The target was ferredoxin: MAYVIAQPCVDVKDKACVDECPVDCIYEGVRSLYINPNECVDCGACEPVCPVEAIFYEDDVPEEWAWYKDAAVSYFDEIGDLGGAADAGPLGKDPAGVTALPPQSRA

The starting minibinder was: QLVYRRGNYLYARNRSGRWVPAPIKQINKAKVYRLYRRIKRGQKYSSRAAEIIEEMAEILEEEQ

Modelled complex:
Amino acid sequence: MAYVIAQPCVDVKDKACVDECPVDCIYEGVRSLYINPNECVDCGACEPVCPVEAIFYEDDVPEEWAWYKDAAVSYFDEIGDLGGAADAGPLGKDPAGVTALPPQSRA
Amino acid sequence: QLVYRRGNYLYARNRSGRWVPAPIKQINKAKVYRLYRRIKRGQKYSSRAAEIIEEMAEILEEEQ
Repeated sequence: MAYVIAQPCVDVKDKACVDECPVDCIYEGVRSLYINPNECVDCGACEPVCPVEAIFYEDDVPEEWAWYKDAAVSYFDEIGDLGGAADAGPLGKDPAGVTALPPQSRA
Repeated sequence: QLVYRRGNYLYARNRSGRWVPAPIKQINKAKVYRLYRRIKRGQKYSSRAAEIIEEMAEILEEEQ
């Protein structure tokens, strides 16, 4: 069970959530941020600080954005083992579904 | 108690009751201590988030 970052984060990448994650499992892609579901401990500290309300407990993700759960799983399966977000830095990759999205905002 | 250590891992209990491993080498101790200080200064955290962070900080302090 994990938290999921959904579409409001795309083209925003505020990063307030990164500072709140005690296990440092929120990683930076090109257009968005991604929570590694294999590392998330389900604490919820990241959710209330997001200014665009992009973060949901996986069972509470709006249906239109439910695919972000699977996108995060596939993203980290492809990337493999990481040493924590601070050490990894920006990853230079997004899930294909995010890459395919039109520009979301002026951000 | 929501966090314990075994070997090179911290285990935190998620809401479904499963223990999720976090390798200690991946944990940013400075960040955990910073979050702990925010909780002590009264910054608003849910009881679950606060308990996990406090227990992590206590365990990591013992690892010096």

All structures and binding outcomes here were predicted by computer, not measured.

## Variant 1: R15K+I52E

The binder's loop residue R15 hydrogen-bonded to target Y3 and, through its backbone, to D42, while resting against D42 and Y57. I52, in helix 2, lay against target V41 and C43. The variant came out behind the starting design in the prediction. It docked differently, with K15 against target D19 and E52 against P22. Placing a carboxylate on a nonpolar patch of an acidic target may have been costly, but neither substitution was tested alone.

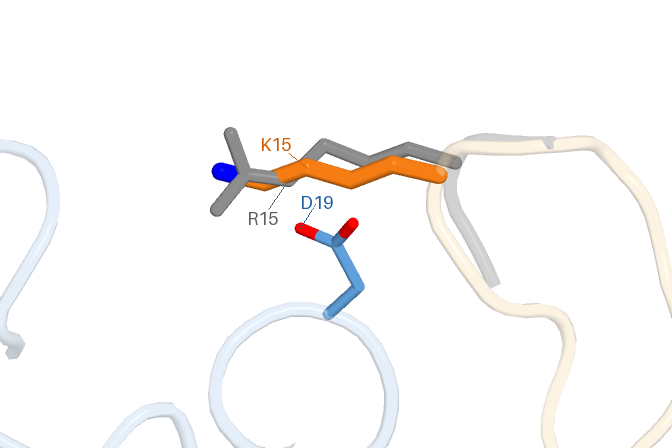
R15K near target D19, with the old binder laid onto the new pose (old side chain gray, new one orange, target residues blue). Here and below, any dashes link polar atoms that lie close in one sampled model; a bond that most other predictions lack is treated as absent in the text.

## Variant 2: A12L+M56A

A12, in the binder's strand 2, touched target V41, and M56, in helix 2, covered target P22 and V23. The modelled interface deteriorated sharply, and the binder could not be placed reliably. Leucine may have crowded a tight space, or alanine may have left nonpolar surface uncovered.

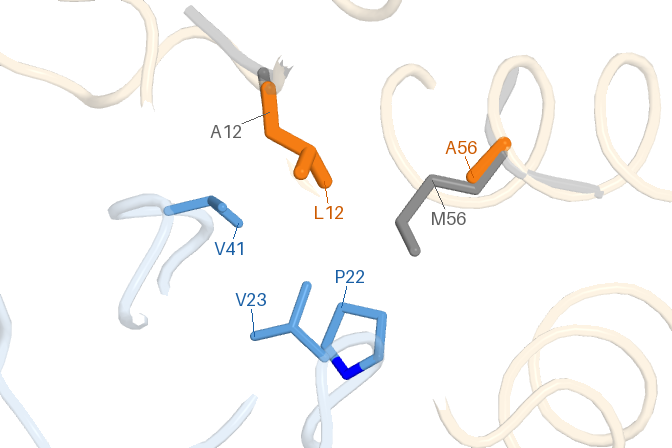
A12L+M56A near target P22, V23 and V41, with the variant laid onto the earlier pose.

## Variant 3: I27A+K31R

The binder's loop residue I27 only grazed target P22. K31, in helix 1, hydrogen-bonded to the target backbone at V18 and C21, touched D19 and formed a salt bridge with D24. This pair came out far behind in the prediction, with no trustworthy binding mode. Arginine kept the charge but may have fitted the backbone site poorly; alternatively, trimming I27 may have loosened its loop.

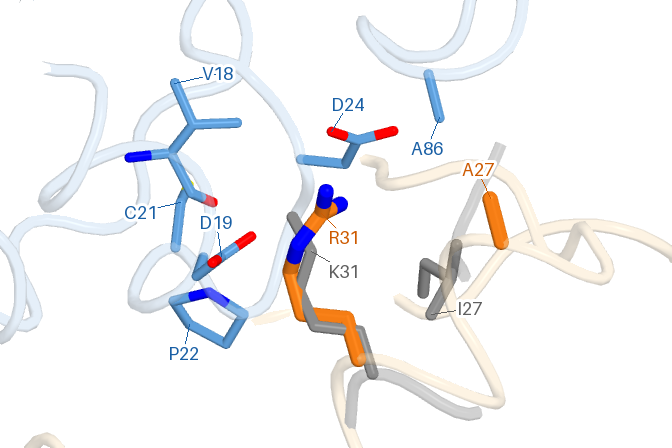
I27A+K31R with target V18, D19, C21, P22, D24 and A86.

## Variant 4: K31N

Here the binder's K31, with its contacts to target V18, D19, C21 and D24, was replaced alone. The modelled interface deteriorated greatly, leaving no dependable structure to inspect. Asparagine is shorter than lysine and neutral, so this design may have relied on lysine's reach or charge.

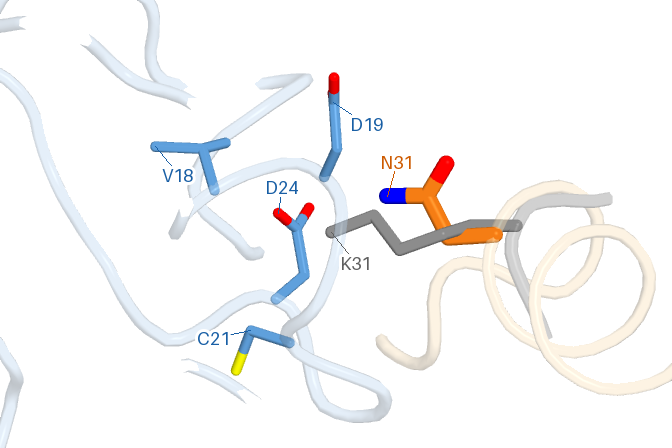
K31N near target V18, D19, C21 and D24, with the variant laid onto the earlier pose.

## Variant 5: R18M+R48M

R18, in the binder's strand 3, had no persistent target contact. R48, in helix 2, hydrogen-bonded to the target backbone at V41 and D42 and leaned on D42. In the prediction, the variant came out behind. M18 remained uninvolved, M48 merely brushed V41 and D42, and the binder shifted, losing contacts from A49, I53 and M56. Methionine's side chain cannot donate hydrogen bonds, which plausibly unsettled helix 2, although R18M may have contributed.

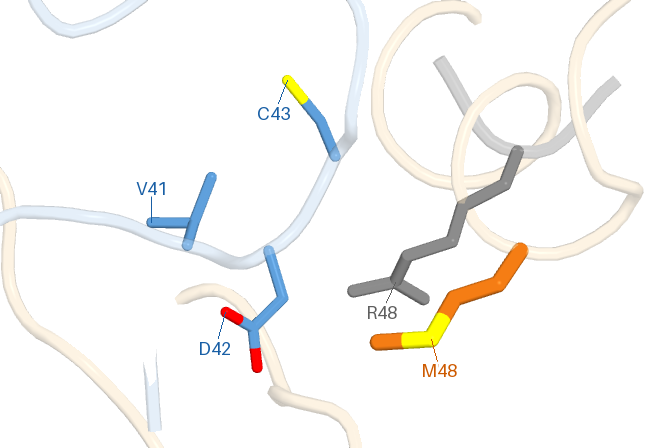
R48M with target V41, D42 and C43.

## Variant 6: A49W

A49, in the binder's helix 2, sat against target C43 and A45. With tryptophan there, the modelled interface deteriorated. The binder took another orientation, in which W49 only skimmed target V23, D24 and G83. The indole ring was probably too large for the space that alanine had occupied.

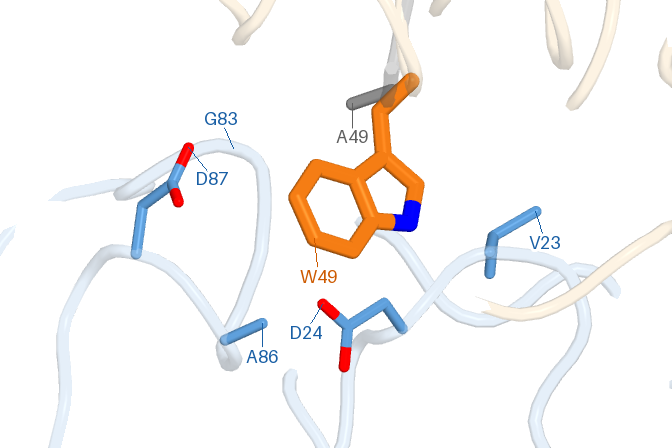
A49W near target V23, D24, G83, A86 and D87, with the old binder laid onto the new pose.

## Variant 7: I53S

I53, also in helix 2, rested on target P22. Serine came out behind in the prediction, and the binder's placement became uncertain. A small polar side chain presumably could not replace isoleucine's hydrophobic contact with the proline ring. The starting design remained the incumbent.

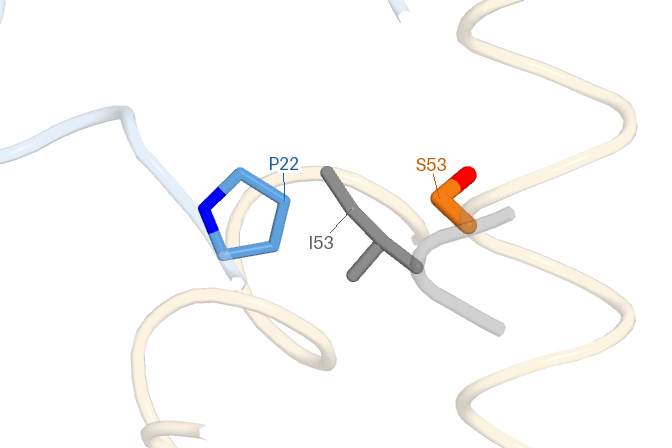
I53S with target P22.

## Variant 8: R38K+A49T

R38, in the binder's helix 1, formed a salt bridge with target E20, while A49 touched target C43 and A45. The modelled interface improved, making this variant the incumbent. K38 kept the salt bridge, and T49 hydrogen-bonded to the C43 backbone while staying against A45.

Elsewhere, binder N14 reached target M1, and Q26 gained contacts with target G84 and the V23 backbone, although binder L35, R48 and M56 lost their links to P22, V41 and V23, respectively. Threonine may have helped by adding a hydroxyl with little bulk, but its effect was not separated from that of R38K.

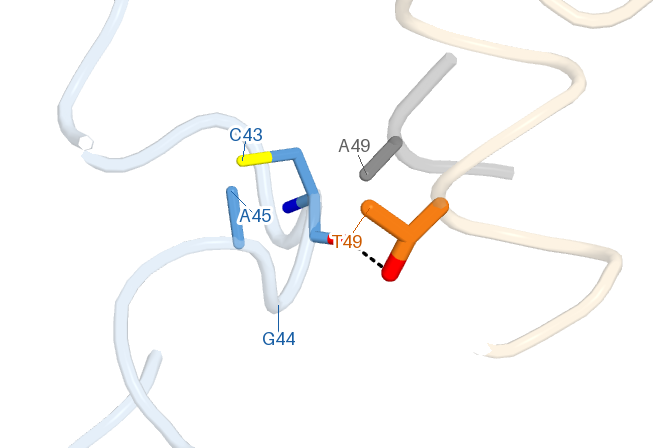
A49T with target C43, G44 and A45.

## Variant 9: Q26S+R48H

The incumbent's loop residue Q26 hydrogen-bonded to target E39 and the V23 backbone and lay against G83 and G84. Binder R48 held target D42 through a salt bridge and a hydrogen bond to its backbone. The variant came out far behind in the prediction. S26 made only glancing contact with target P22, V23 and G83. H48 kept the hydrogen bond, but the salt bridges from binder positions 48 and 15 to D42 disappeared. Shorter reach and lost charge may both have mattered.

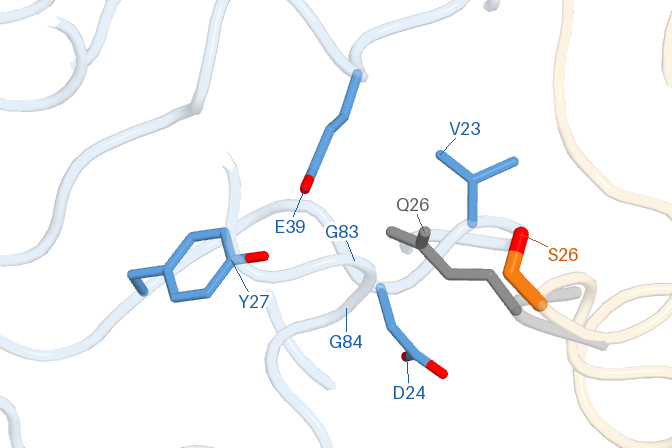
Q26S with target V23, D24, Y27, E39, G83 and G84.

## Variant 10: A12E+L35M

Binder A12 touched target V41, and L35, in helix 1, lay against target E20 and A45. The modelled interface deteriorated. E12 found no stable partner, and M35 kept only E20. Binder N28 and M56 gained contacts, but N14 lost target M1 and D42, and R15 lost its bond to Y3. A glutamate near the target's acidic loop may have pushed that region away, though L35M could share the blame.

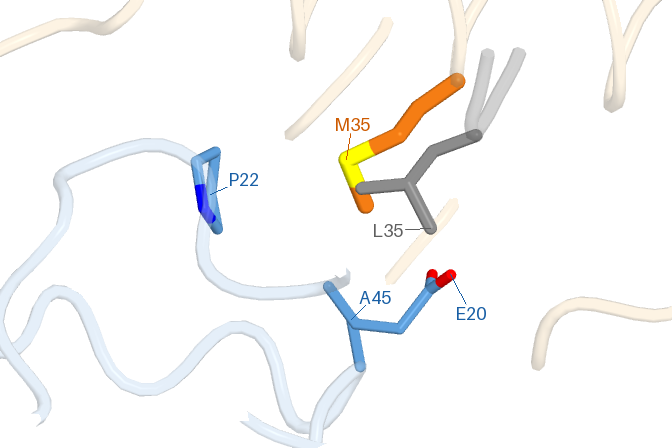
L35M with target E20, P22 and A45.

## Variant 11: R48H+T49I

In the binder's helix 2, R48 paired with target D42, while T49 bonded to the target's C43 backbone and touched A45. Replacing both left the variant far behind in the prediction. The binder docked differently, with H48 lacking a consistent partner and I49 against target V23 and D24. Removing a charge and a hydroxyl together probably cost the helix its polar hold on that target loop.

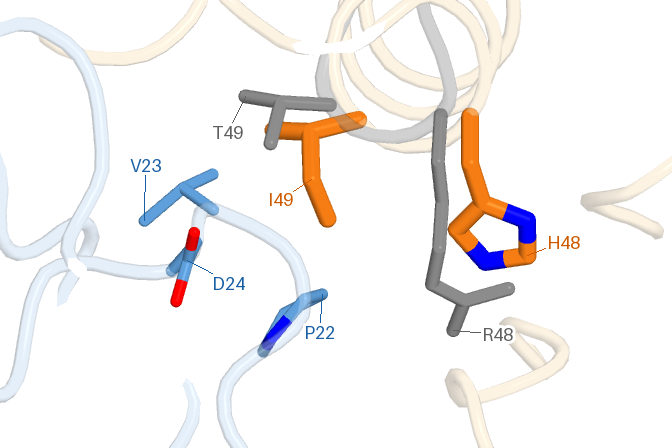
R48H+T49I near target P22, V23 and D24, with the old binder laid onto the new pose.

## Variant 12: R48Y

This substitution changed only binder R48, which engaged both the backbone and the carboxylate of target D42. The modelled interface deteriorated. Y48 scarcely reached target D42 and C43. Binder T49 settled against C43, but N14 lost target M1 and R15 lost its salt bridge to D42. Alongside the methionine and histidine variants, this suggested that the site favored a long, positively charged hydrogen-bond donor.

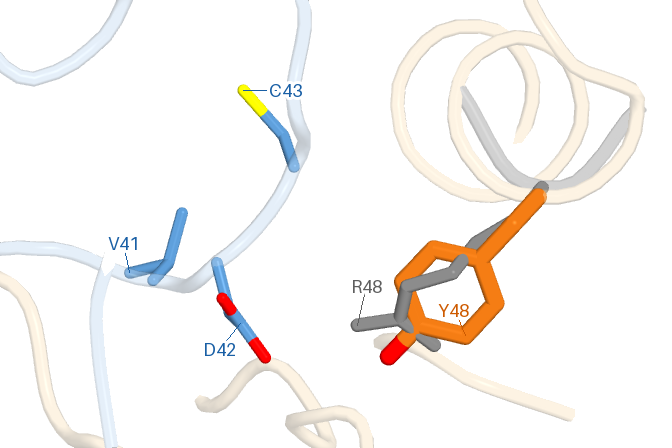
R48Y with target V41, D42 and C43.

## Variant 13: N14V+Y45R

N14, in the binder's strand 2, touched target M1 and D42. Its loop residue Y45 hydrogen-bonded to target E20 and lay against A45 and P48. The pair came out behind in the prediction. V14 contacted target V41 and D42, while R45 formed a salt bridge with E20 but gave up the ring's packing. The added charge pair apparently did not compensate for what was lost at one or both positions.

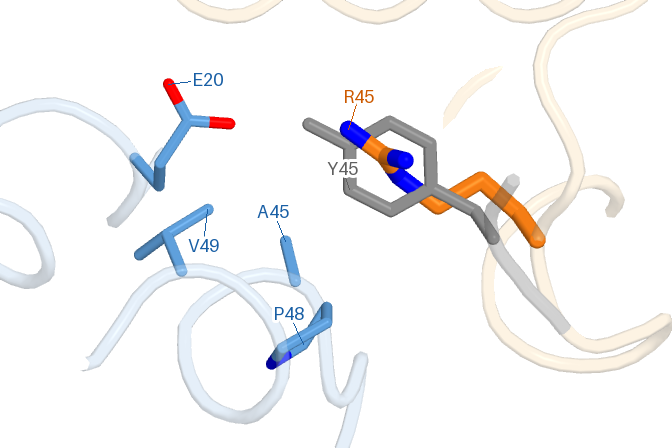
Y45R with target E20, A45, P48 and V49.

## Variant 14: R15Q+L35I

Binder R15 hydrogen-bonded to target Y3, touched Y57 and held D42 through a backbone hydrogen bond and a salt bridge. L35 contacted target E20 and A45. This variant came out ahead in the prediction and became the incumbent.

Q15 lost Y3 and the salt bridge but kept Y57 and the backbone bond, adding a side-chain hydrogen bond and packing with D42. I35 touched only E20, and binder N28 gained a bond to target D24. Glutamine may have fitted D42 more snugly, or isoleucine may have seated helix 1 better; the two effects were not separated.

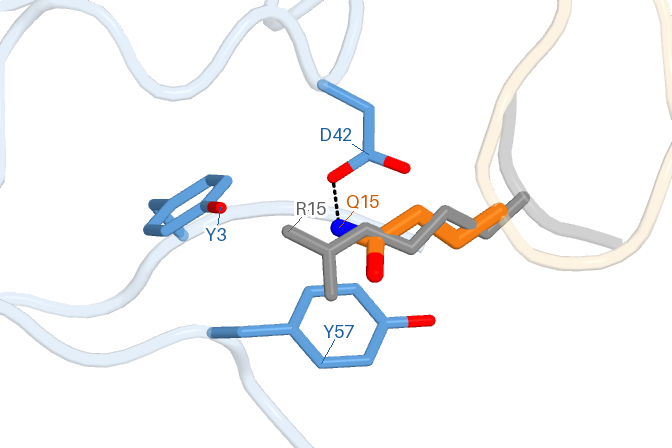
R15Q with target Y3, D42 and Y57.

## Variant 15: N14P+N28S

Binder N14 rested on target M1 and D42. N28, in a binder loop, shared a backbone-to-backbone hydrogen bond with target P22 and also bonded to D24. The modelled interface deteriorated. P14 kept only D42, and S28 only the backbone bond. Binder S16 and K31 gained hydrogen bonds, while Q15 and V32 lost packing. Proline, lacking a backbone NH, may have distorted the strand, and serine may have been too short to reach D24.

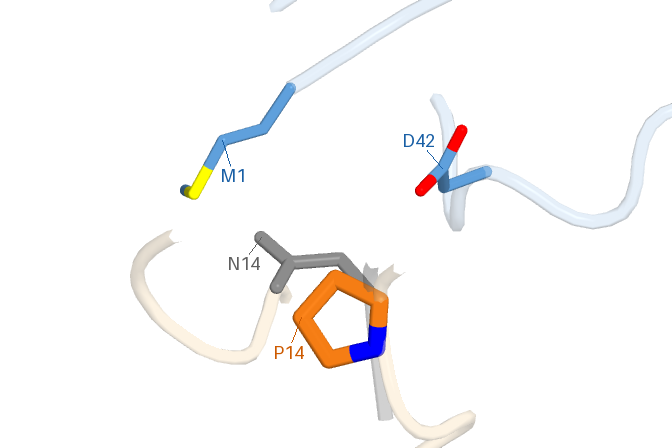
N14P with target M1 and D42.

## Variant 16: K31N

In the incumbent, K31 hydrogen-bonded to the target's V18 backbone, touched D19 and formed a salt bridge with D24. With asparagine, the modelled interface improved, and the substitution was kept. N31 bonded to the backbones of both V18 and C21 and stayed against D19. Binder I53 gained contact with target P22, although D24 lost both the salt bridge and its bond to binder N28.

The same substitution had fallen far behind in variant 4. The intervening changes may have secured the binder enough for a compact amide to serve without lysine's charge, but the contacts alone did not explain the reversal.

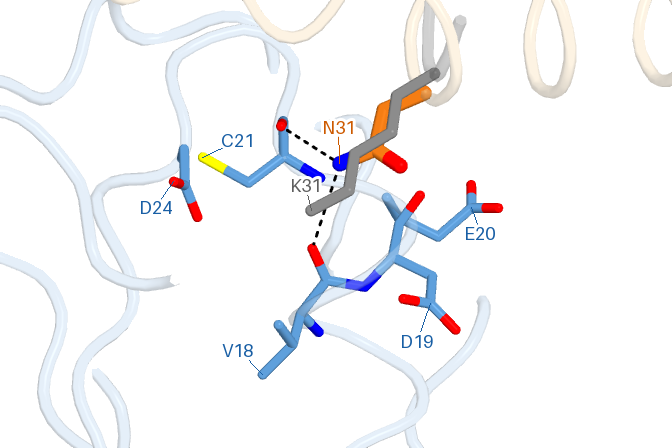
K31N with target V18, D19, E20, C21 and D24.

## What the predictions favored

The best design carried R15Q+K31N+L35I+R38K+A49T and came out far ahead of the start in the prediction, with a confidently modelled interface.

Its sequence was: QLVYRRGNYLYARNQSGRWVPAPIKQINKANVYRIYRKIKRGQKYSSRTAEIIEEMAEILEEEQ

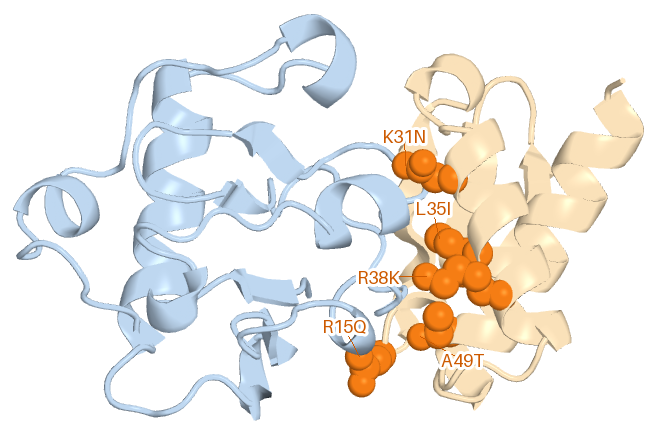
The whole final complex, with the target pale blue, the binder pale orange and side chains that differ from the start as orange spheres.

The predictions favored a binder that held two stretches of ferredoxin. Along the target loop from V41 to A45, they preferred arginine at binder position 48 to pair with D42. The best design supported it with a small hydrogen-bonding residue at 49, amides at 14 and 15, alanine at 12 and a hydrophobic side chain at 52.

Along the target stretch from V18 to D24, the favored binder surrounded E20 with a positive charge at 38, tyrosine at 45 and a branched nonpolar residue at 35, and covered P22 with hydrophobic residues at 53 and 56. Binder Q26, N28 and N31 hydrogen-bonded to the target backbone, though asparagine beat lysine at 31 only with the other retained substitutions present. Preferences at positions other than 31, 48, 49 and 53 rested on paired substitutions, as did the choice of threonine at 49, and were therefore less certain.

The predictions argued against tryptophan at binder position 49, serine at 53 and loss of the charge at 48. More tentatively, they disfavored acidic residues at 12 and 52, bulk at 12, proline at 14 and shortened side chains at 26 and 56. Although the target surface was acidic, positive charge alone was no reliable guide: the favored side chains also had the size and reach to suit their sites.